User: The target is an Hpt domain-containing protein from Clostridia.

Target sequence: MKENLVKLQNWGCDVEGALPRLINDEDFLLECIEQVSGDPAFEALGECLEKKDTEGAFEAAHSLKGIIANTGITPLFDIIVKIVEPLRLGEADGLEAYYKELLEKRSELQKVLGE

Starting nanobody: QVQLVESGGGPVEAGGSLRLSCAASGRISDNFVLAWFRQAPGKEREFLSVLRWSSGRTSIADSVKGRFTMSRDPAKITVYLQMNGLKPEDTAVYYCAAGILGSFSLSSGLGLQIDWGQGTQVTVSS

Co-folded model of the target and the binder:
């Protein structure tokens, strides 16, 4: 297994679970994780939460959840589900702390990627 | 948001070759991938290959490695599947798919924002 994927696994990614979904192509999985770390839906989610656009926030969070799950980024997954489920019910109160935690974890991911 | 039109299917004798095309229109960005899948009657959809639009780099499923090759023509916004040494078990509807890198499972073709073509039939006779 490539060194960068070992680092991601040690940080908390489910590399072994994600590889089969991406045809066991380690370079492809690494490229996908890099793409997720910079996905514009992270900023879109924050903007929607700030202006109380609950529907837009749900769409951004749901999109992130899907990509995070497919690529095996468990540390982000554990946080994004806490944002998605209240938004699915139309409830936006109290999500700012989870959003801050999500961005902090994304920053940790970017550091592991060498970004 | 991406429209995909496959062509180039048809009947072919075992051992023969076909070249499938998938013409893409609409908004394609550098973070897109295009992929080929196939589905035989009564079977689940099978991943064949994926191409990263920005670089043209490809990955090929082990089941068809050495026989199938994926390529692109950026000027025509088109990807190709060159299929050599065709066998009766290659008979299927062949689908082109497109989406953002990492947004869908290649093993299943499931994802939130994946666009599919209508498919093109390949029939390999013995």
């Amino acid at each position: 297994m490539k060194e960068n994927l070992v680092k991601l696994q040690n940080w908390g990614c489910d590399v072994e679970g994600a590889l089969p979904r991406l045809i066991n192509d380690e370079d492809f999985l690494l490229e996908c994780i890099e793409q997720v770390s910079g996905d514009p839906a992270f900023e879109a989610l924050g903007e929607c939460l700030e202006k109380k656009d609950t529907e837009g926030a749900f769409e951004a969070a749901h999109s992130l959840k899907g990509i995070i799950a497919n690529t095996g980024i468990t540390p982000l997954f554990d946080i994004i589900v806490k944002i998605v489920e209240p938004l699915r019910l139309g409830e936006a109160d109290g999500l700012e702390a989870y959003y801050k935690e999500l961005l902090e974890k994304r920053s940790e991911l970017q550091k592991v990627l060498g970004e | 948001q991406v429209q995909l039109v496959e062509s180039g299917g048809g009947p072919v004798e075992a051992g023969g070759s076909l070249r499938l095309s998938c013409a893409a229109s609409g908004r394609i960005s550098d973070n897109f991938v295009l992929a080929w899948f196939r589905q035989a009657p009564g079977k689940e959809r099978e991943f064949l290959s994926v191409l990263r639009w920005s670089s043209g780099r490809t990955s090929i499923a082990d089941s068809v490695k050495g026989r199938f090759t994926m390529s692109r023509d950026p000027a025509k916004i088109t990807v190709y599947l060159q299929m050599n040494g065709l066998k009766p078990e290659d008979t299927a509807v062949y689908y082109c798919a497109a989406g953002i890198l990492g947004s869908f499972s290649l093993s299943s073709g499931l994802g939130l924002q994946i666009d599919w073509g209508q498919g093109t039939q390949v029939t390999v006779s013995s």

All structures and binding outcomes here come from computation, not from experimental measurement.

The first step is Ile100Arg + Leu110Ser, numbering sequentially along each chain. Neither of these nanobody CDR3 residues has a steady target contact. What happens?

Expert: The variant is predicted to bind more tightly and becomes the parent. Arg100 forms a salt bridge with the target's Asp39, and the nanobody's Ser103 gains contact with target Ile67, while Ser110 makes no stable contact. The new charge pair is the likeliest reason, though neither replacement is tried alone.

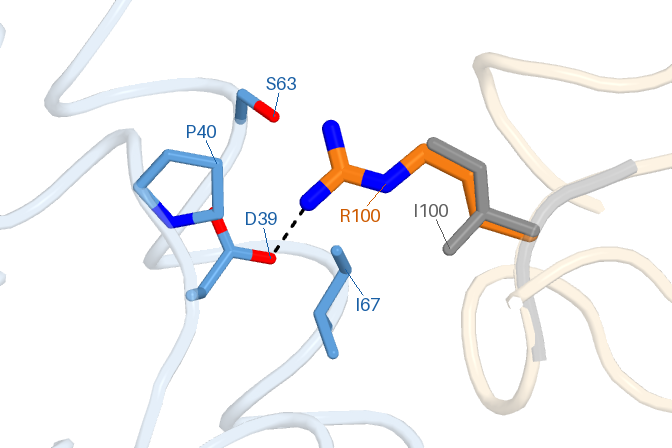
Ile100Arg near target Asp39, Pro40, Ser63 and Ile67, with the old side chain in gray, the new one in orange and target residues in blue. These views use one predicted model apiece and draw its polar contacts as dashes; the discussion ignores those that don't recur across predictions.

User: Next is Ser59Val + Leu101Ala. In CDR2, Ser59 hydrogen-bonds to target Asp25; in CDR3, Leu101 rests against target Phe28, Glu31, Cys32 and Gln35.

Expert: The predicted effect is negative, so the parent stays. Val59 touches the target's Ile23, Asp25 and Phe28 but loses the hydrogen bond, and Ala101 reaches only Cys32 and Gln35. Both the missing hydroxyl and the reduced coverage of the target helix could contribute.

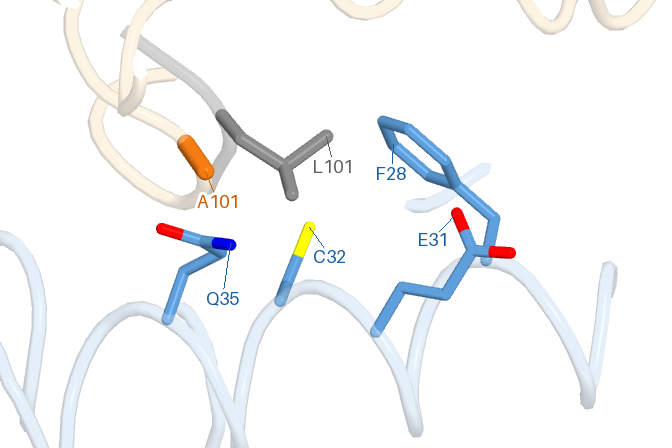
Leu101Ala with target Phe28, Glu31, Cys32 and Gln35.

User: What about Ser105Gln + Ser107Ile in CDR3? Ser105 lies against target Arg21, and Ser107 shares a backbone hydrogen bond with it.

Expert: This pair is predicted to weaken binding greatly. Gln105 only grazes the target's Arg21 and Asn70, while Ile107 touches Arg21 and Ile23 without the backbone bond. The larger side chains may keep the loop from settling closely.

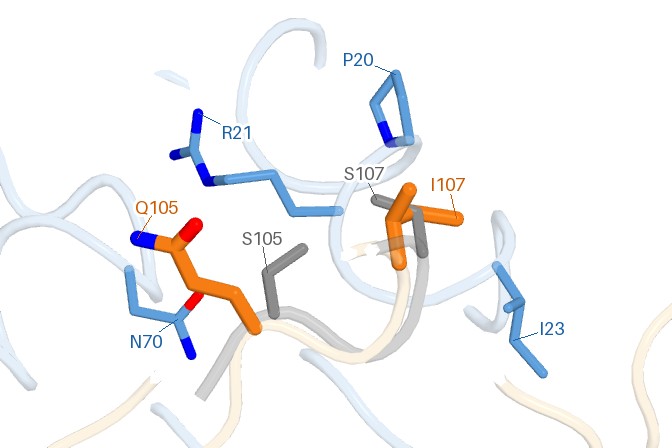
Ser105Gln and Ser107Ile with target Pro20, Arg21, Ile23 and Asn70.

User: And Arg52His + Leu101Tyr? Arg52, in CDR2, touches target Phe28 and forms a salt bridge with Glu31, both of which Leu101 also contacts.

Expert: It is computed to be highly unfavorable. His52 touches both target residues but makes no salt bridge, and Tyr101 retains only Cys32 and Gln35. Histidine is shorter than arginine and mostly neutral, and tyrosine's rigid ring may fit less well than leucine.

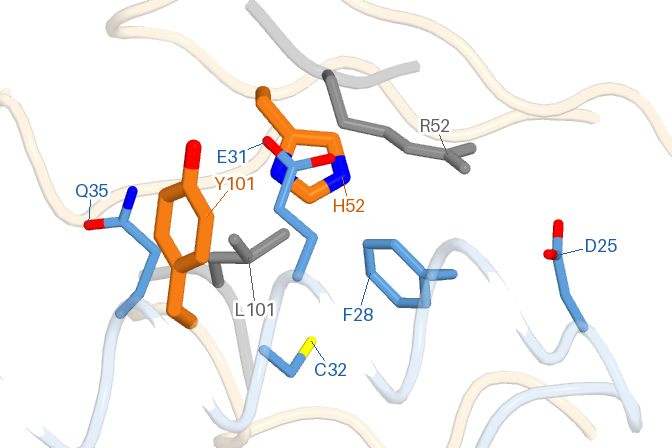
Arg52His and Leu101Tyr with target Asp25, Phe28, Glu31, Cys32 and Gln35.

User: How does Leu101Arg + Phe104Tyr fare? Leu101 covers the target patch from Phe28 to Gln35, and Phe104, also in CDR3, hydrogen-bonds to target Asn70 through its backbone.

Expert: The nanobody is predicted to bind far more weakly. Tyr104 preserves the backbone bond, and Arg101 gains a salt bridge with target Glu31 but leaves Cys32. An added charge pair may not compensate for placing a charged group on a partly hydrophobic patch, though the tyrosine could share responsibility.

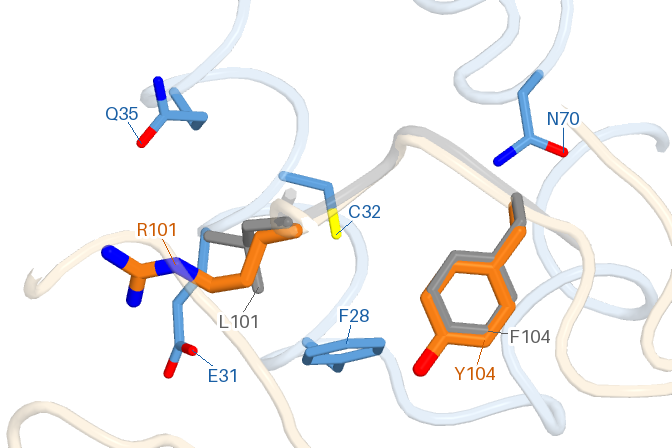
Leu101Arg and Phe104Tyr with target Phe28, Glu31, Cys32, Gln35 and Asn70.

User: Now take Phe104Met + Gly109Asp. Phe104 has that backbone bond to target Asn70, while Gly109 in CDR3 has no lasting contact.

Expert: The predicted effect is strongly positive, and this becomes the parent, with Arg100 and Ser110 carried along. Met104 merely brushes the target's Leu22, Phe28 and Asn70, and Asp109 brushes Gly66. Elsewhere, framework Phe47 gains contact with target Leu22 and Phe28, while the nanobody's Val33 and Arg52 leave Phe28. The new side chains' own contacts do not explain the gain; flexible methionine may let the interface settle differently.

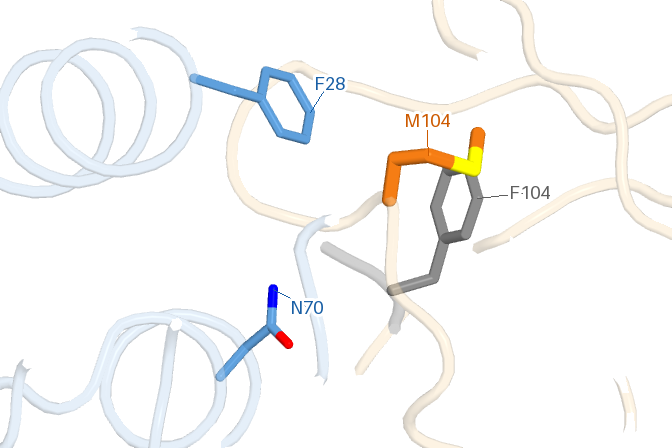
Phe104Met with target Phe28 and Asn70.

User: What does Leu101Ile + Ser107Lys do? Leu101 still touches target Phe28, Glu31, Cys32 and Gln35, while Ser107 now only skims Arg21 and Asn70.

Expert: It is predicted to weaken binding, and the parent is kept. Ile101 loses the target's Gln35, as does the nanobody's Asn31, and Lys107 lies against target Arg21. Leucine's particular branching may matter, or lysine may be poorly suited to a positive neighbor.

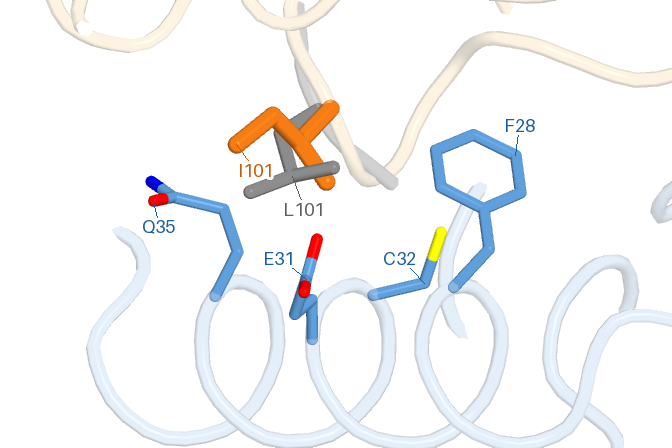
Leu101Ile with target Phe28, Glu31, Cys32 and Gln35.

User: The next step is Arg52Thr + Ser59Asp. Arg52 forms its salt bridge with target Glu31, and Ser59 touches and hydrogen-bonds to Asp25.

Expert: The pair is computed to be very unfavorable. No reliable binding arrangement emerges, so the new contacts are unknown. Removing a positive charge and adding a negative one probably conflicts with this acidic part of the target.

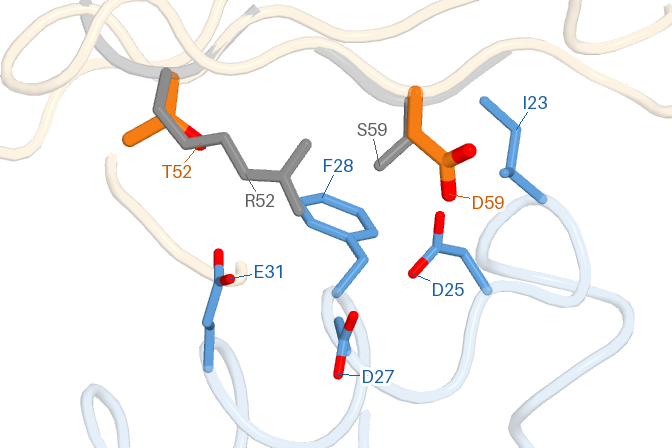
Arg52Thr and Ser59Asp, laid onto the parent's pose, with target Ile23, Asp25, Asp27, Phe28 and Glu31.

User: And Arg52Asn + Ser103Tyr? Arg52 pairs with target Glu31, and Ser103 in CDR3 lightly touches Ile67 and Asn70.

Expert: Much weaker binding is predicted. The nanobody shifts, with Asn52 touching target Phe28 and hydrogen-bonding to Glu31 and Gln35, and Tyr103 meeting Asn70. Framework Phe47 loses target Leu22 and Phe28. Neutral hydrogen bonds may be a poor substitute for the salt bridge, and tyrosine's bulk could contribute to the shift.

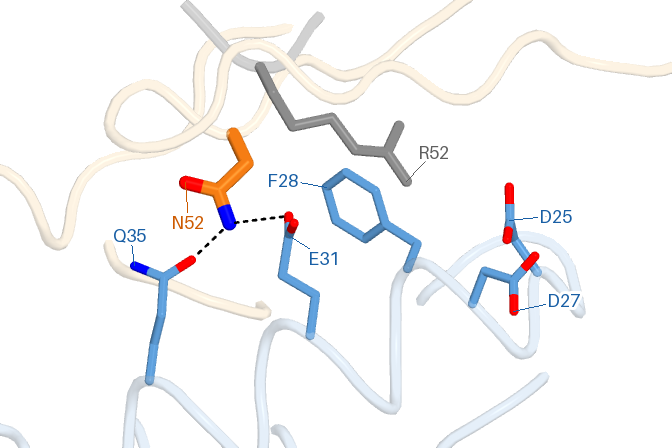
Arg52Asn with target Asp25, Asp27, Phe28, Glu31 and Gln35.

User: What of Gly102Phe + Met104Phe? The backbone of Gly102, in CDR3, hydrogen-bonds to target Asn70, and Met104 has faint contact with Leu22, Phe28 and Asn70.

Expert: The predicted effect is strongly negative. Phe102 loses that bond and just grazes target Leu22, while Phe104 lies against Pro20 and Arg21. The nanobody's Leu106 also loses its backbone bond to target Arg21. The added rings probably displace the loop, despite a new salt bridge from its Asp109 to target Lys65.

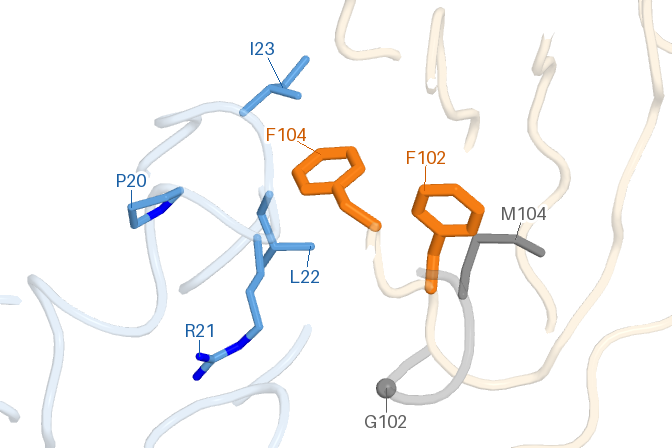
Gly102Phe and Met104Phe, with the parent laid onto the new pose, beside target Pro20, Arg21, Leu22 and Ile23.

User: Then comes Arg52Met + Leu106Trp. Arg52 has its salt bridge to target Glu31, and Leu106 in CDR3 bonds backbone to backbone with Arg21.

Expert: This variant is predicted to bind much more weakly. The pose moves, leaving Trp106 without a steady contact and Met52 against the target's Phe28, Glu31, Cys32 and Gln35. Losing the salt bridge and the backbone bond together plausibly outweighs the extra packing.

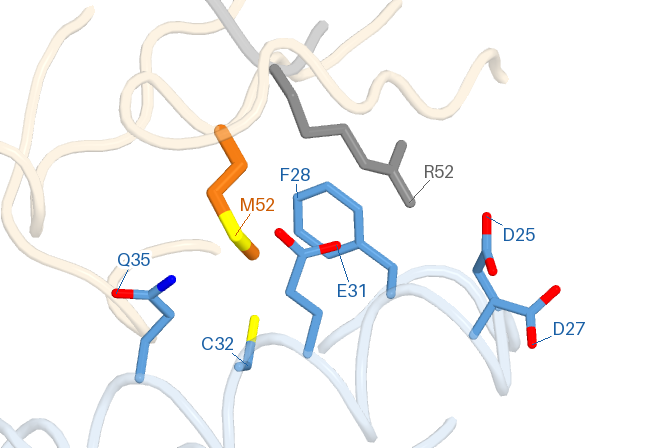
Arg52Met with target Asp25, Asp27, Phe28, Glu31, Cys32 and Gln35.

User: How about Gly102Leu + Ser105Lys? In the parent, both hydrogen-bond to target Asn70, Gly102 through its backbone.

Expert: These replacements are predicted to weaken binding severely, and the complex cannot be placed with confidence. One possibility is that the loop has too little room for large side chains where it approaches the target's Asn70.

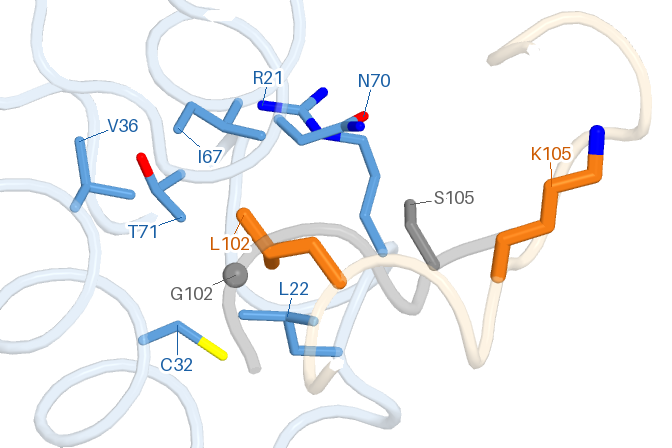
Gly102Leu and Ser105Lys with target Arg21, Leu22, Cys32, Val36, Ile67, Asn70 and Thr71.

User: And Arg52Met + Ser107Thr? Arg52 pairs with target Glu31, while Ser107 brushes Arg21 and Asn70.

Expert: The combination is computed to be strongly unfavorable. Met52 touches the target's Phe28, Glu31 and Cys32, Thr107 skims Arg21, and framework Phe47 again loses target Leu22 and Phe28. Since serine to threonine is a modest change at a marginal contact, the lost arginine is the likelier cause.

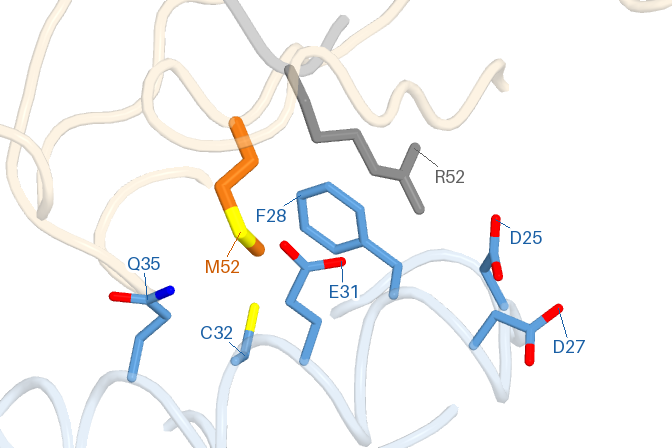
Arg52Met with target Asp25, Asp27, Phe28, Glu31 and Cys32, plus Gln35.

User: What happens with Arg52Val + Leu101Asn? Arg52 supplies a salt bridge to target Glu31, and Leu101 covers Phe28, Glu31, Cys32 and Gln35.

Expert: The predicted effect is large and negative, with no trustworthy pose to inspect. Valine cannot supply the charge and asparagine cannot supply leucine's hydrophobic surface, so the nanobody probably loses both ways of gripping this helix.

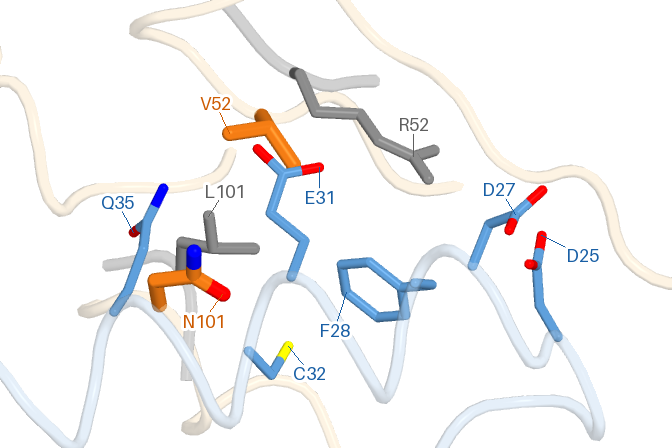
Arg52Val and Leu101Asn with target Asp25, Asp27, Phe28, Glu31, Cys32 and Gln35.

User: Now consider Leu106Asp + Ser107Asn. Leu106 makes the backbone bond with target Arg21, which Ser107 touches lightly along with Asn70.

Expert: It is predicted to bind more weakly than the parent. Asp106 keeps the backbone bond but forms no salt bridge with the target's Arg21, and Asn107 only grazes that residue. The contacts do not clearly explain the decline, though bringing aspartate near the interface may carry a cost in lost hydration.

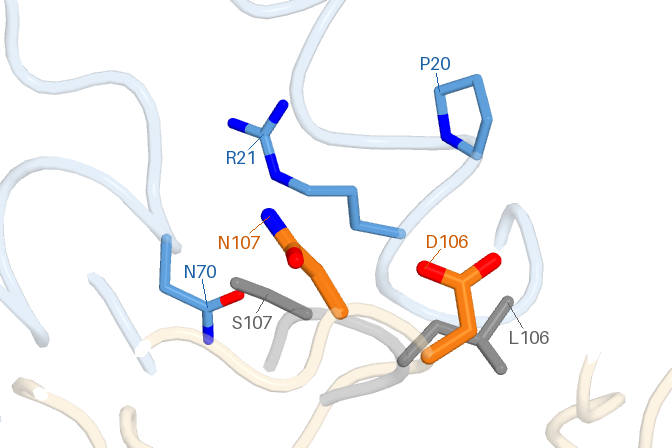
Leu106Asp and Ser107Asn with target Pro20, Arg21 and Asn70.

User: What about Asn31Arg + Gly111Arg? Asn31 in CDR1 rests on target Gln35, and Gly111 in CDR3 skims His62, Ser63 and Gly66.

Expert: Predicted binding is essentially unchanged, so the parent stays. Arg31 keeps the contact with target Gln35, and Arg111 lies against His62, Lys65 and Gly66. The added contact may be offset by repulsion from Lys65 and the loss of a hydrogen bond between the nanobody's Ser110 and target His62.

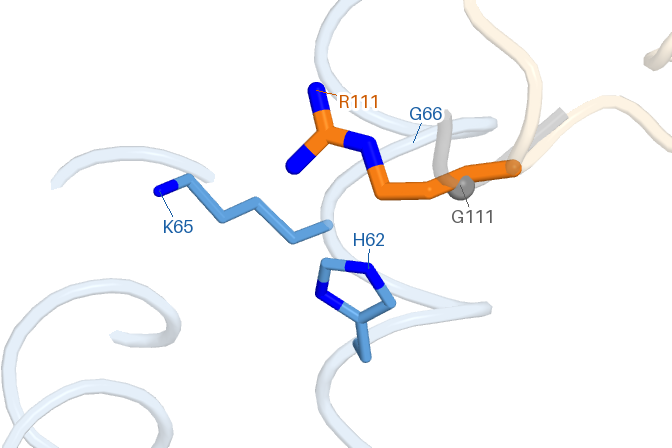
Gly111Arg with target His62, Lys65 and Gly66.

User: And Gly102Ala + Ser105Phe? Both original residues hydrogen-bond to target Asn70.

Expert: The pair is predicted to weaken binding sharply. Ala102 retains its backbone bond and touches the target's Cys32 and Ile67. Phe105 gives up Asn70 for Leu22 and Ile23, while framework Phe47 loses target Leu22 and Phe28. The new ring may compete with Phe47 for that patch, although alanine's added bulk could also matter.

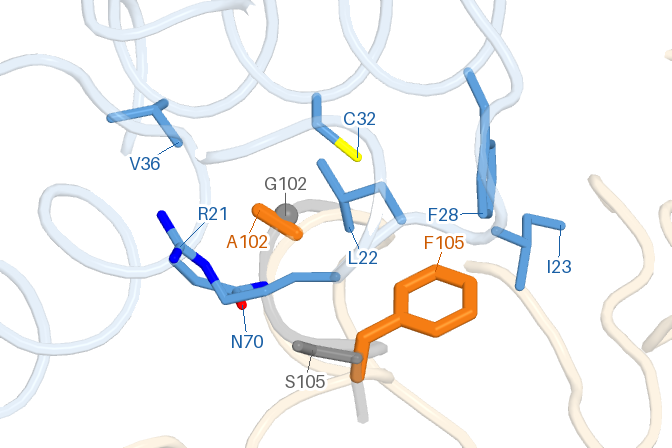
Gly102Ala and Ser105Phe with target Arg21, Leu22, Ile23, Phe28, Cys32, Val36 and Asn70.

User: Which design comes out best, and what does this target want from a binder?

Expert: The best carries Ile100Arg + Phe104Met + Gly109Asp + Leu110Ser. It is predicted to bind far more tightly than the starting nanobody, with a confidently modelled interface.

Final nanobody: QVQLVESGGGPVEAGGSLRLSCAASGRISDNFVLAWFRQAPGKEREFLSVLRWSSGRTSIADSVKGRFTMSRDPAKITVYLQMNGLKPEDTAVYYCAAGRLGSMSLSSDSGLQIDWGQGTQVTVSS

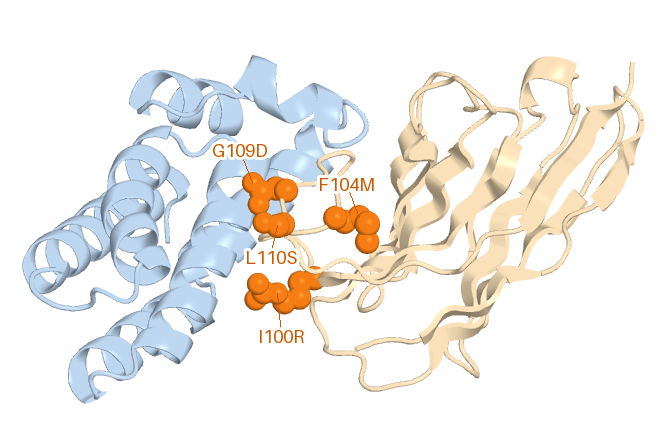
The whole final complex, with the target in pale blue, the nanobody in pale orange and side chains that differ from the start as orange spheres.

Because every step pairs replacements, individual preferences remain inferences. The predictions favor positive charges facing the target's acidic residues: nanobody Arg52 and Arg57 at Glu31, and Arg100 at Asp39. They also favor hydrophobic coverage around target Phe28, supplied by the nanobody's Phe47, Val50 and Leu101, with leucine preferred to every alternative tried at 101.

Small residues suit the close polar contacts: nanobody Ser59 with target Asp25, Gly102 and Ser105 with Asn70, and Ser110 with His62. The nanobody's Leu106 holds the backbone of target Arg21, and its Leu112 covers Gly66, Ile67 and Asn70. Met104 and Asp109 are favored together, despite making little direct contact.

The predictions argue against replacing Arg52 or Leu101, enlarging Gly102, Ser105 or Ser107, and placing a negative charge opposite target Asp25. Extra contacts appear to offer little when they displace the existing salt bridges, backbone bonds or hydrophobic packing.